Researcher: The target is a DUF3168 domain-containing protein from Sphingosinicellaceae, possibly a single domain of it.

Target sequence: MRPLGNHIHAAILRAIGDSGAFDATDREKPTLTVESMQSTDWASATFIGATHDFNLRITGSRHSVAAALCLLVGNLPDRNIPIAGHIVAEVAVIPGTQYTIGNDMIANSLTVNVLTIMD

Starting minibinder: RIRLSSLSFSEQRAYVRAYRHPDPERGTTTTYVFEGDIITVSRDGVVIARLTGRDDDDFRRELFDAN

A model of the two together, with the target as the first chain:
């Protein structure tokens, strides 16, 4: 049986990619890579849904990565992300470790944690 | 009786925050790891699939090219 969460993952990833932080045609914008994602079914007395962790990597110049992180941390948690049949109830953006790749390029890991609820 | 989608965005979040108690029950965890041209799918720590070739391409298209 195919997981019902694929359209949820796609919608959340599209919201991240369309945040203004990324543009593959703009060399002054960093690159976003998905390293892993996981979803855990979640239920309470009132709600049925899932939690989702997106483990991402942002690569680019120090300035471009810092700008992208600032946009994601500042804007993504409060953004309305419409998903058919679901509500995005909570979004947390959690920057991780930063490391140098060389030639003025850095990478920064990032976790986006999302709670979705069936509606 | 009222669907959450009929509320404004801020009302939805306030409602969920107010009524998500008691502590939730957690079920199955499904994990997707993207390693080169392979996607490894695990369920509760057990690998259930490795998507390669067309299966990998189709999965990535569903995630990244959905229009």
């Amino acid at each position: 049986m195919r997981p019902l969460g694929n359209h949820i993952h796609a919608a959340i990833l599209r919201a991240i990619g369309d945040s203004g932080a990324f543009d593959a045609t703009d060399r002054e914008k960093p690159t976003l890579t998905v390293e892993s994602m996981q979803s855990t079914d979640w239920a309470s007395a009132t709600f049925i849904g899932a939690t989702h962790d997106f483990n991402l990597r942002i690569t680019g110049s120090r300035h471009s990565v810092a700008a992208a992180l600032c946009l994601l941390v500042g804007n993504l948690p409060d953004r309305n992300i419409p998903i058919a049949g679901h509500i995005v109830a909570e979004v947390a953006v959690i920057p991780g470790t930063q490391y140098t790749i060389g030639n003025d390029m850095i990478a920064n890991s990032l976790t986006v944690n999302v709670l979705t609820i069936m509606d | 009786r009222i669907r959450l989608s009929s509320l404004s965005f801020s009302e939805q979040r306030a409602y969920v925050r107010a009524y998500r108690h008691p502590d939730p029950e957690r079920g199955t965890t499904t994990t997707y790891v993207f390693e080169g041209d392979i996607i490894t799918v695990s369920r509760d720590g057990v690998v259930i699939a490795r998507l390669t070739g067309r299966d990998d391409d189709d999965f990535r298209r569903e995630l990244f090219d959905a229009n």

Modeller: All structures and binding outcomes here are predictions from modelled complexes, not measurements.

Researcher: What does R20G+Y32E+R43K do to the binder?

Modeller: Predicted affinity decreases sharply, and no reliable binding arrangement emerges. In the starting design, binder R20 forms a salt bridge with target E90, while Y32 rests against target H9 and M37 and pairs its backbone with M37. Glycine cannot keep the bridge, and glutamate replaces an aromatic ring with a charge beside methionine. Either could matter more than the change at binder R43, which has no steady contact.

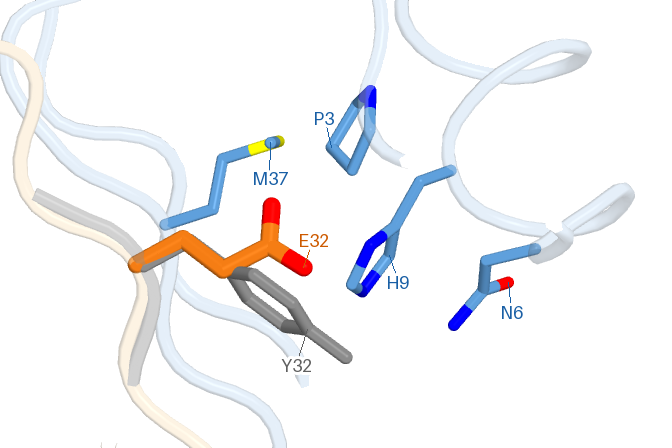
Y32E near target P3, N6, H9 and M37, with the old side chain gray, the new one orange and target residues blue. Dashes in these pictures mark polar contacts in a single prediction; the text goes by what most predictions agree on, which may be fewer bonds.

Researcher: And Y19I+F34Y+F64H?

Modeller: The modelled interface deteriorates severely, leaving the binder's placement uncertain. All these positions meet hydrophobic groups on the target: Y19 touches F47, F34 lies along V34 to M37, and F64 covers L13 and V34. Added polarity at 34 and 64 may be unwelcome, but the effects cannot be separated.

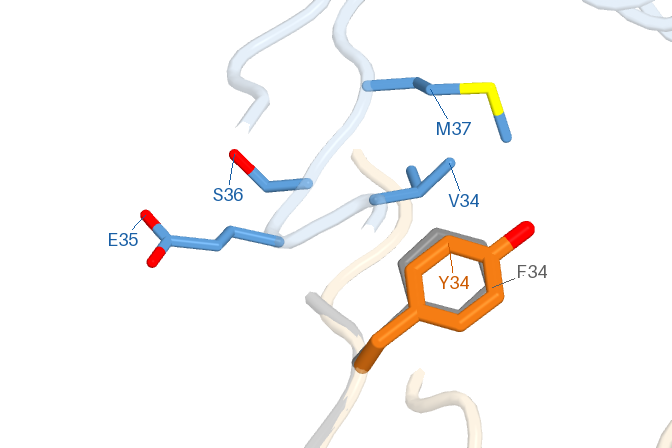
F34Y beside target V34, E35, S36 and M37.

Researcher: What about R3K+P22E+T28P?

Modeller: The modelled interface improves, and this becomes the parent, the design that further substitutions build on. Binder P22 only grazes target S44, whereas E22 fits against the S44 to T46 loop and hydrogen bonds with it. K3 sits closer against target D119, and binder Y19 gains target T46, although P28 loses the backbone bond T28 makes with target D41. Better loop engagement is a plausible cause, but it is not isolated.

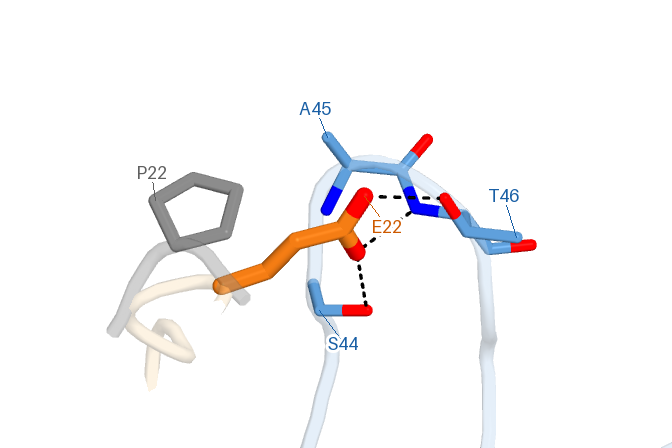
P22E beside target S44, A45 and T46.

Researcher: How does R20K+P24A fare?

Modeller: There is a large decrease in predicted affinity, with no dependable pose. In the parent, binder R20 bridges to target E90 and P24 leans on target W42. Lysine keeps the charge and alanine might loosen the loop, but the contacts don't establish a cause.

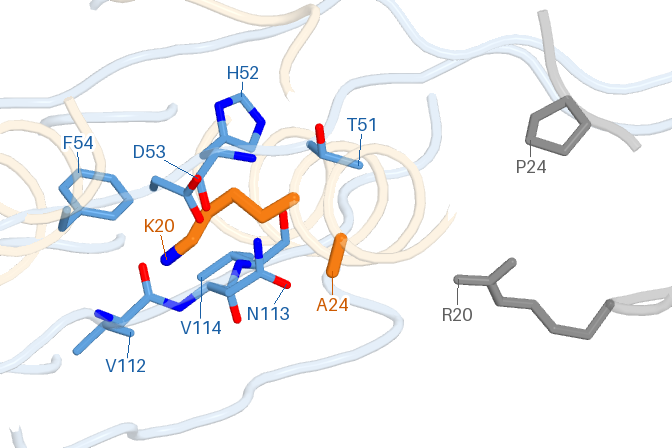
R20K+P24A laid onto the parent's pose, with target T51 to F54 and V112 to V114 drawn.

Researcher: And R20K+E25R+D56Y?

Modeller: Predicted affinity increases, making this the new parent. Binder K20 keeps the salt bridge to target E90 and adds contact with target W42 and F47, which suits a hydrocarbon chain ending in a positive charge. R25 retains the backbone pairing with target A43, and Y56 has no steady contact. Binder L4 gains target F47, while E22 gives up target S44 and pairs backbones with A45. Lysine at 20 is evidently acceptable here, though the credit belongs to the set.

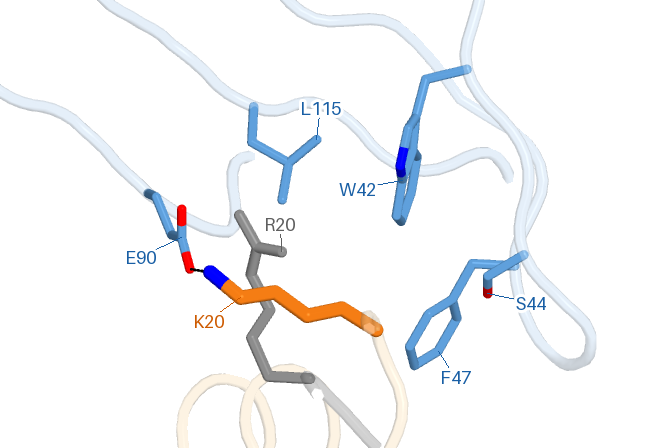
R20K among target W42, S44, F47, E90 and L115.

Researcher: What happens with A18E+R26E?

Modeller: Predicted affinity is essentially unchanged, so the parent stays. Binder position 18 has no steady contact either way, and E26 lies against target T40 as R26 does. That contact seems indifferent to charge.

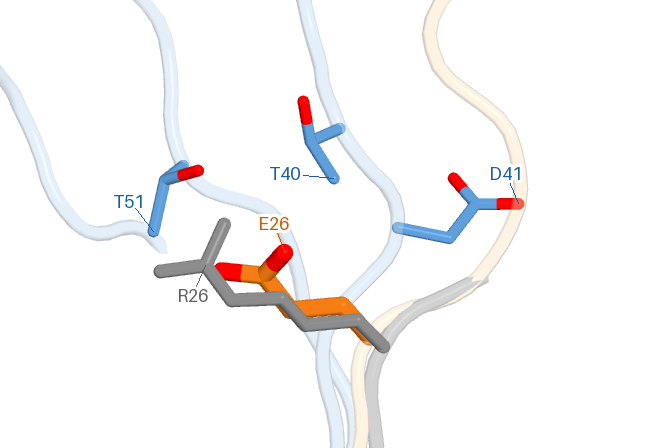
R26E with target T40, D41 and T51.

Researcher: And Y15I+E22P+F59Q?

Modeller: The modelled interface deteriorates badly, and the binder finds no convincing position. The parent's Y15 contacts target T46 and F47, and its F59 contacts target P3 and M37, so aromatic cover is removed at separate patches. Proline also lacks the amide hydrogen that E22 may use to pair with target A45. However, the starting design has P22 and still docks, so proline alone is a doubtful explanation.

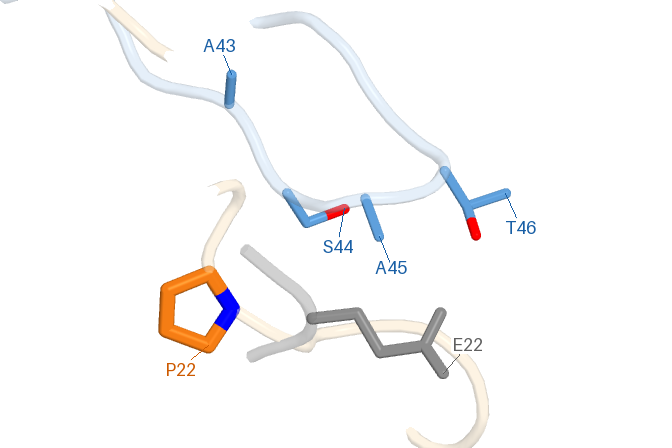
E22P beside target A43, S44, A45 and T46.

Researcher: What does I2P+Y19R give?

Modeller: An increase in predicted affinity, and both substitutions are carried forward. Binder R19 contacts target F47 as the tyrosine does, and arginine can lie well against an aromatic ring. Position 2 has no steady contact before or after, but neighbouring binder R1 now reaches target T46 and F47 and hydrogen bonds to the T46 backbone. Proline may steady the terminus, although the arginine could also contribute.

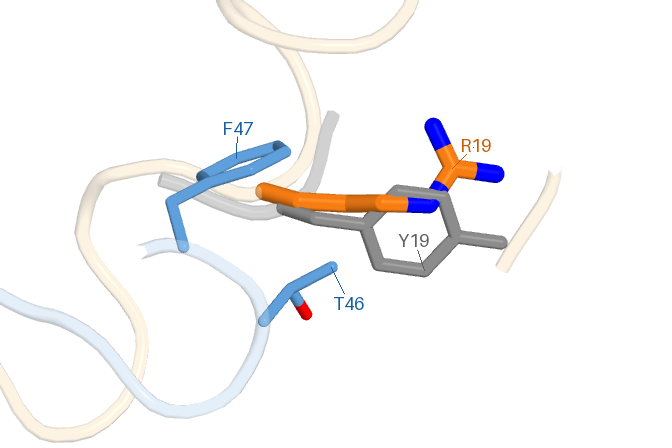
Y19R beside target T46 and F47.

Researcher: How about R26E+E35D+R60I?

Modeller: The modelled interface holds about level, and the parent is kept. Binder E26 preserves the contact with target T40, while binder positions 35 and 60 make no lasting contact with either side chain. Binder F34 picks up target S36 without evident benefit.

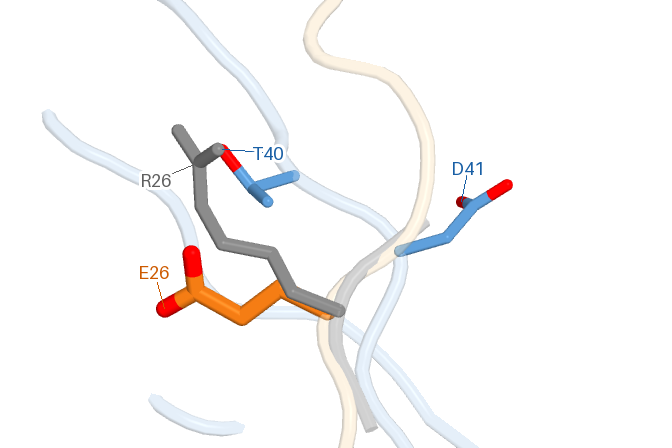
R26E next to target T40 and D41.

Researcher: And E22M+F64L?

Modeller: Predicted affinity decreases, so neither is kept. Binder M22 maintains the backbone pairing with target A45, but L64 only brushes target L13 and V34, which phenylalanine covers. The smaller side chain probably underfills that hydrophobic patch, though losing the glutamate may also count.

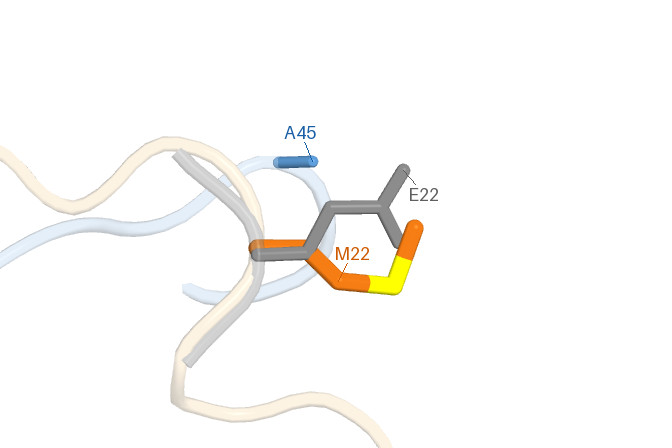
E22M beside target A45.

Researcher: What about D23Q+R26E+G27L?

Modeller: The modelled interface deteriorates markedly. Binder position 23 still only skims target A43 to A45, and E26 still meets target T40. L27 keeps the backbone bond to target D41 and adds side-chain contact there, while binder P28 loses its snug fit against D41. Since R26E appears in neutral variants, I suspect leucine crowds the strand pairing or the binder's loop needs D23.

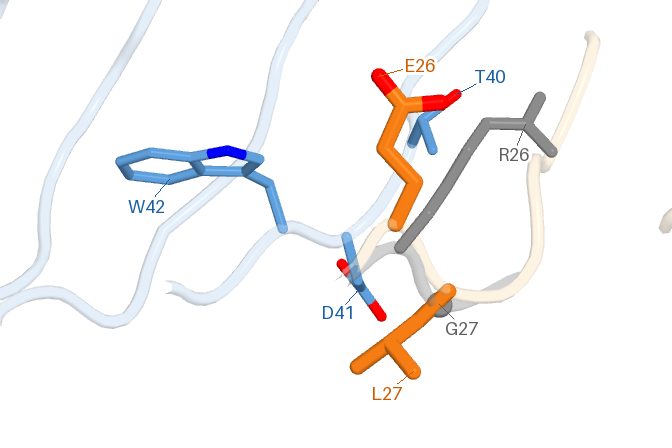
G27L and R26E near target T40, D41 and W42.

Researcher: And P24A+R26E+R60I?

Modeller: Predicted affinity hardly moves, and the parent stands. In this parent, P24 has only glancing contact with target W42 to S44, as does alanine. Binder E26 keeps target T40, and I60 makes no steady contact.

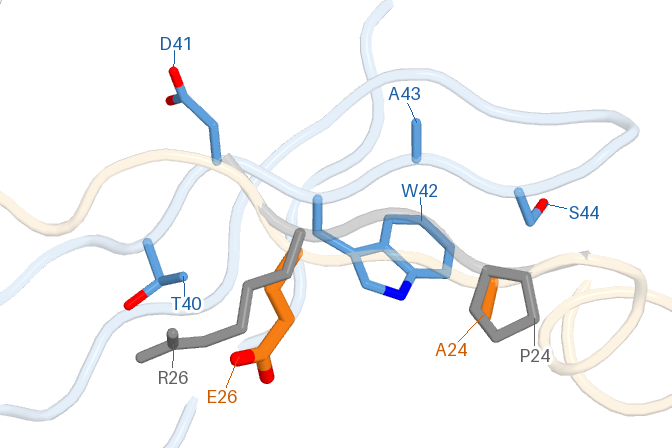
P24A and R26E along target T40 to S44.

Researcher: What about just P24A+R26E?

Modeller: Again the modelled interface is comparable to the parent's, with the same light touch at binder position 24 and the same contact between 26 and target T40. R60I therefore seems to make little difference.

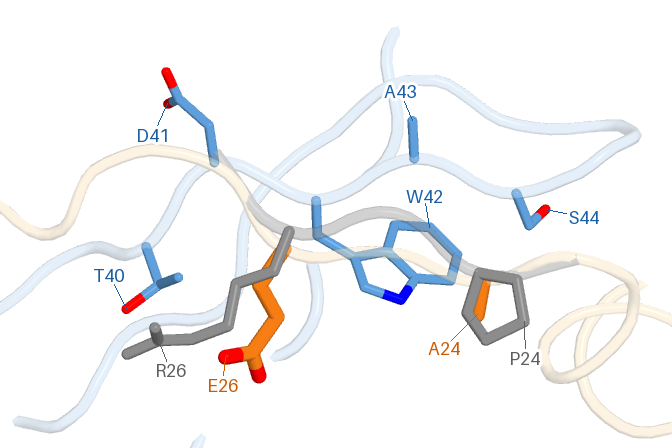
R26E and P24A with target T40, D41, W42, A43 and S44.

Researcher: How does R1L+S5N+P28L do?

Modeller: Predicted affinity decreases, and the variant is set aside. Binder R1 forms a salt bridge with target D119, hydrogen bonds to the backbones of target T46 and M118, and lies against T46 and F47. Leucine has no charge or side-chain donors and merely grazes T46. Binder N5 keeps the backbone bond to D119 but loses serine's side-chain bond, and L28 keeps only the backbone bond to target D41. The lost polar network is a likely cause.

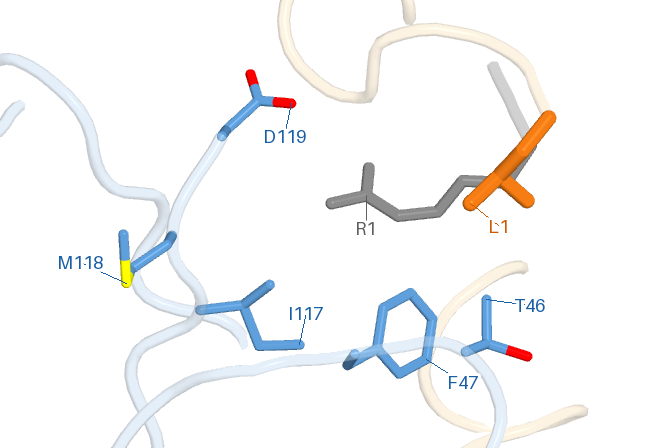
R1L near target T46, F47, I117, M118 and D119.

Researcher: And L4A+R19N+R25H?

Modeller: The drop in predicted affinity is large. Binder L4 nestles among target F47, I87 and I117, while alanine retains only the backbone bond to target D119. N19 still reaches target F47 and adds T46, but H25 loses arginine's hydrogen bond to the target S44 backbone. Binder R1 also loses much of its hold. Emptying the hydrophobic site may unseat the terminus, though the other substitutions could share responsibility.

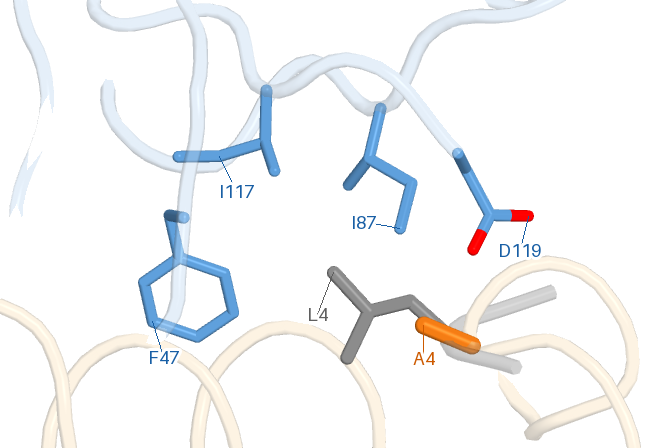
L4A among target F47, I87, I117 and D119.

Researcher: What does A18E+P24A do?

Modeller: Predicted affinity stays about the same, as does the parent. Binder position 18 makes no steady contact, and 24 remains at the fringe of target W42 to S44. Since P24A is tolerated in a parent carrying K20, the earlier result for R20K+P24A appears to depend on the surrounding sequence.

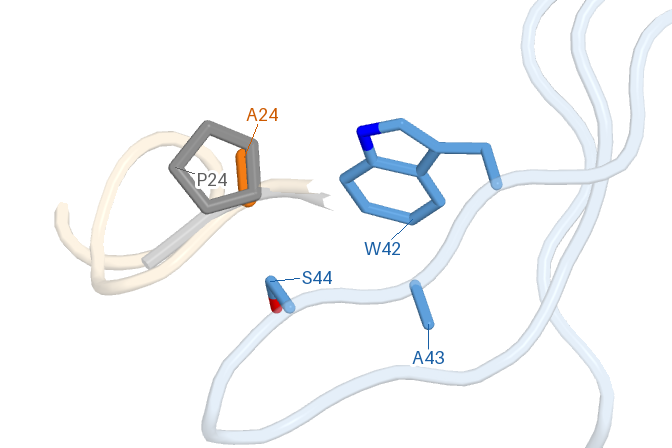
P24A beside target W42, A43 and S44.

Researcher: And L4H+D23S+T30Y?

Modeller: The modelled interface deteriorates. Binder H4 touches target I87 and hydrogen bonds to D119, but loses leucine's contacts with F47 and I117, and binder R1 again lets go of target F47 and M118. S23 stays peripheral, and Y30 keeps the backbone pairing with target S39. As with alanine, the inference is that position 4 needs a sizeable nonpolar side chain.

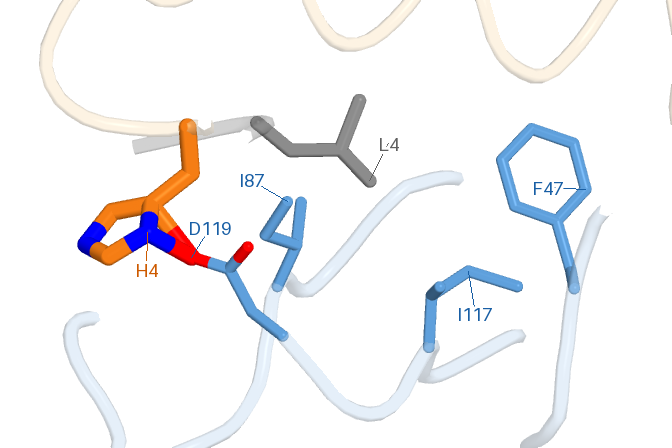
L4H among target F47, I87, I117 and D119.

Researcher: Which design comes out best overall?

Modeller: The parent established by I2P+Y19R, carrying I2P+R3K+Y19R+R20K+P22E+E25R+T28P+D56Y relative to the start. Its predicted affinity is much higher than the starting design's, and its interface is modelled with confidence.

Final sequence: RPKLSSLSFSEQRAYVRARKHEDPRRGPTTTYVFEGDIITVSRDGVVIARLTGRDYDDFRRELFDAN

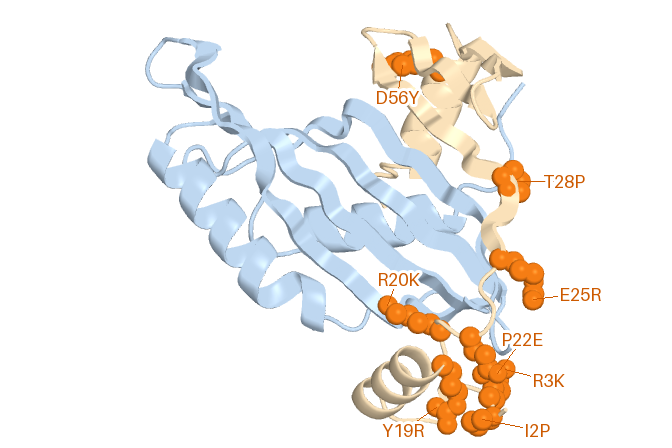
The final complex, with the target pale blue, the binder pale orange and side chains that differ from the start as orange spheres.

Researcher: What does this target want from a binder?

Modeller: The predictions favor a binder strand, running from about R25 to F34, that pairs its backbone with the target's E35 to A43 stretch, with E22 continuing the pairing at target A45. They also favor hydrophobic cover on both sides. Binder L4, Y15 and V16 gather around target F47 and I117, while binder Y32, F34, F59, L63 and F64 cover the surface around target H9, L13, V34 and M37. Leucine at 4 and aromatics at 15, 32, 34, 59 and 64 look worth keeping.

Long, positive side chains suit the borders: binder R1 at target D119, K20 at target E90 and R19 against target F47. Binder S5 supplies a small hydrogen-bonding group for D119. Binder F9 and R13 also engage the target's P77 to N80 region, but are never varied. Positions 18, 24, 26, 35 and 60 tolerate the substitutions tried in the later parents.

The predictions argue against shrinking the hydrophobic anchors or making them polar, removing the positive charge at 1 or 20, and adding bulk at G27. Because substitutions always come in groups, these preferences remain inferences.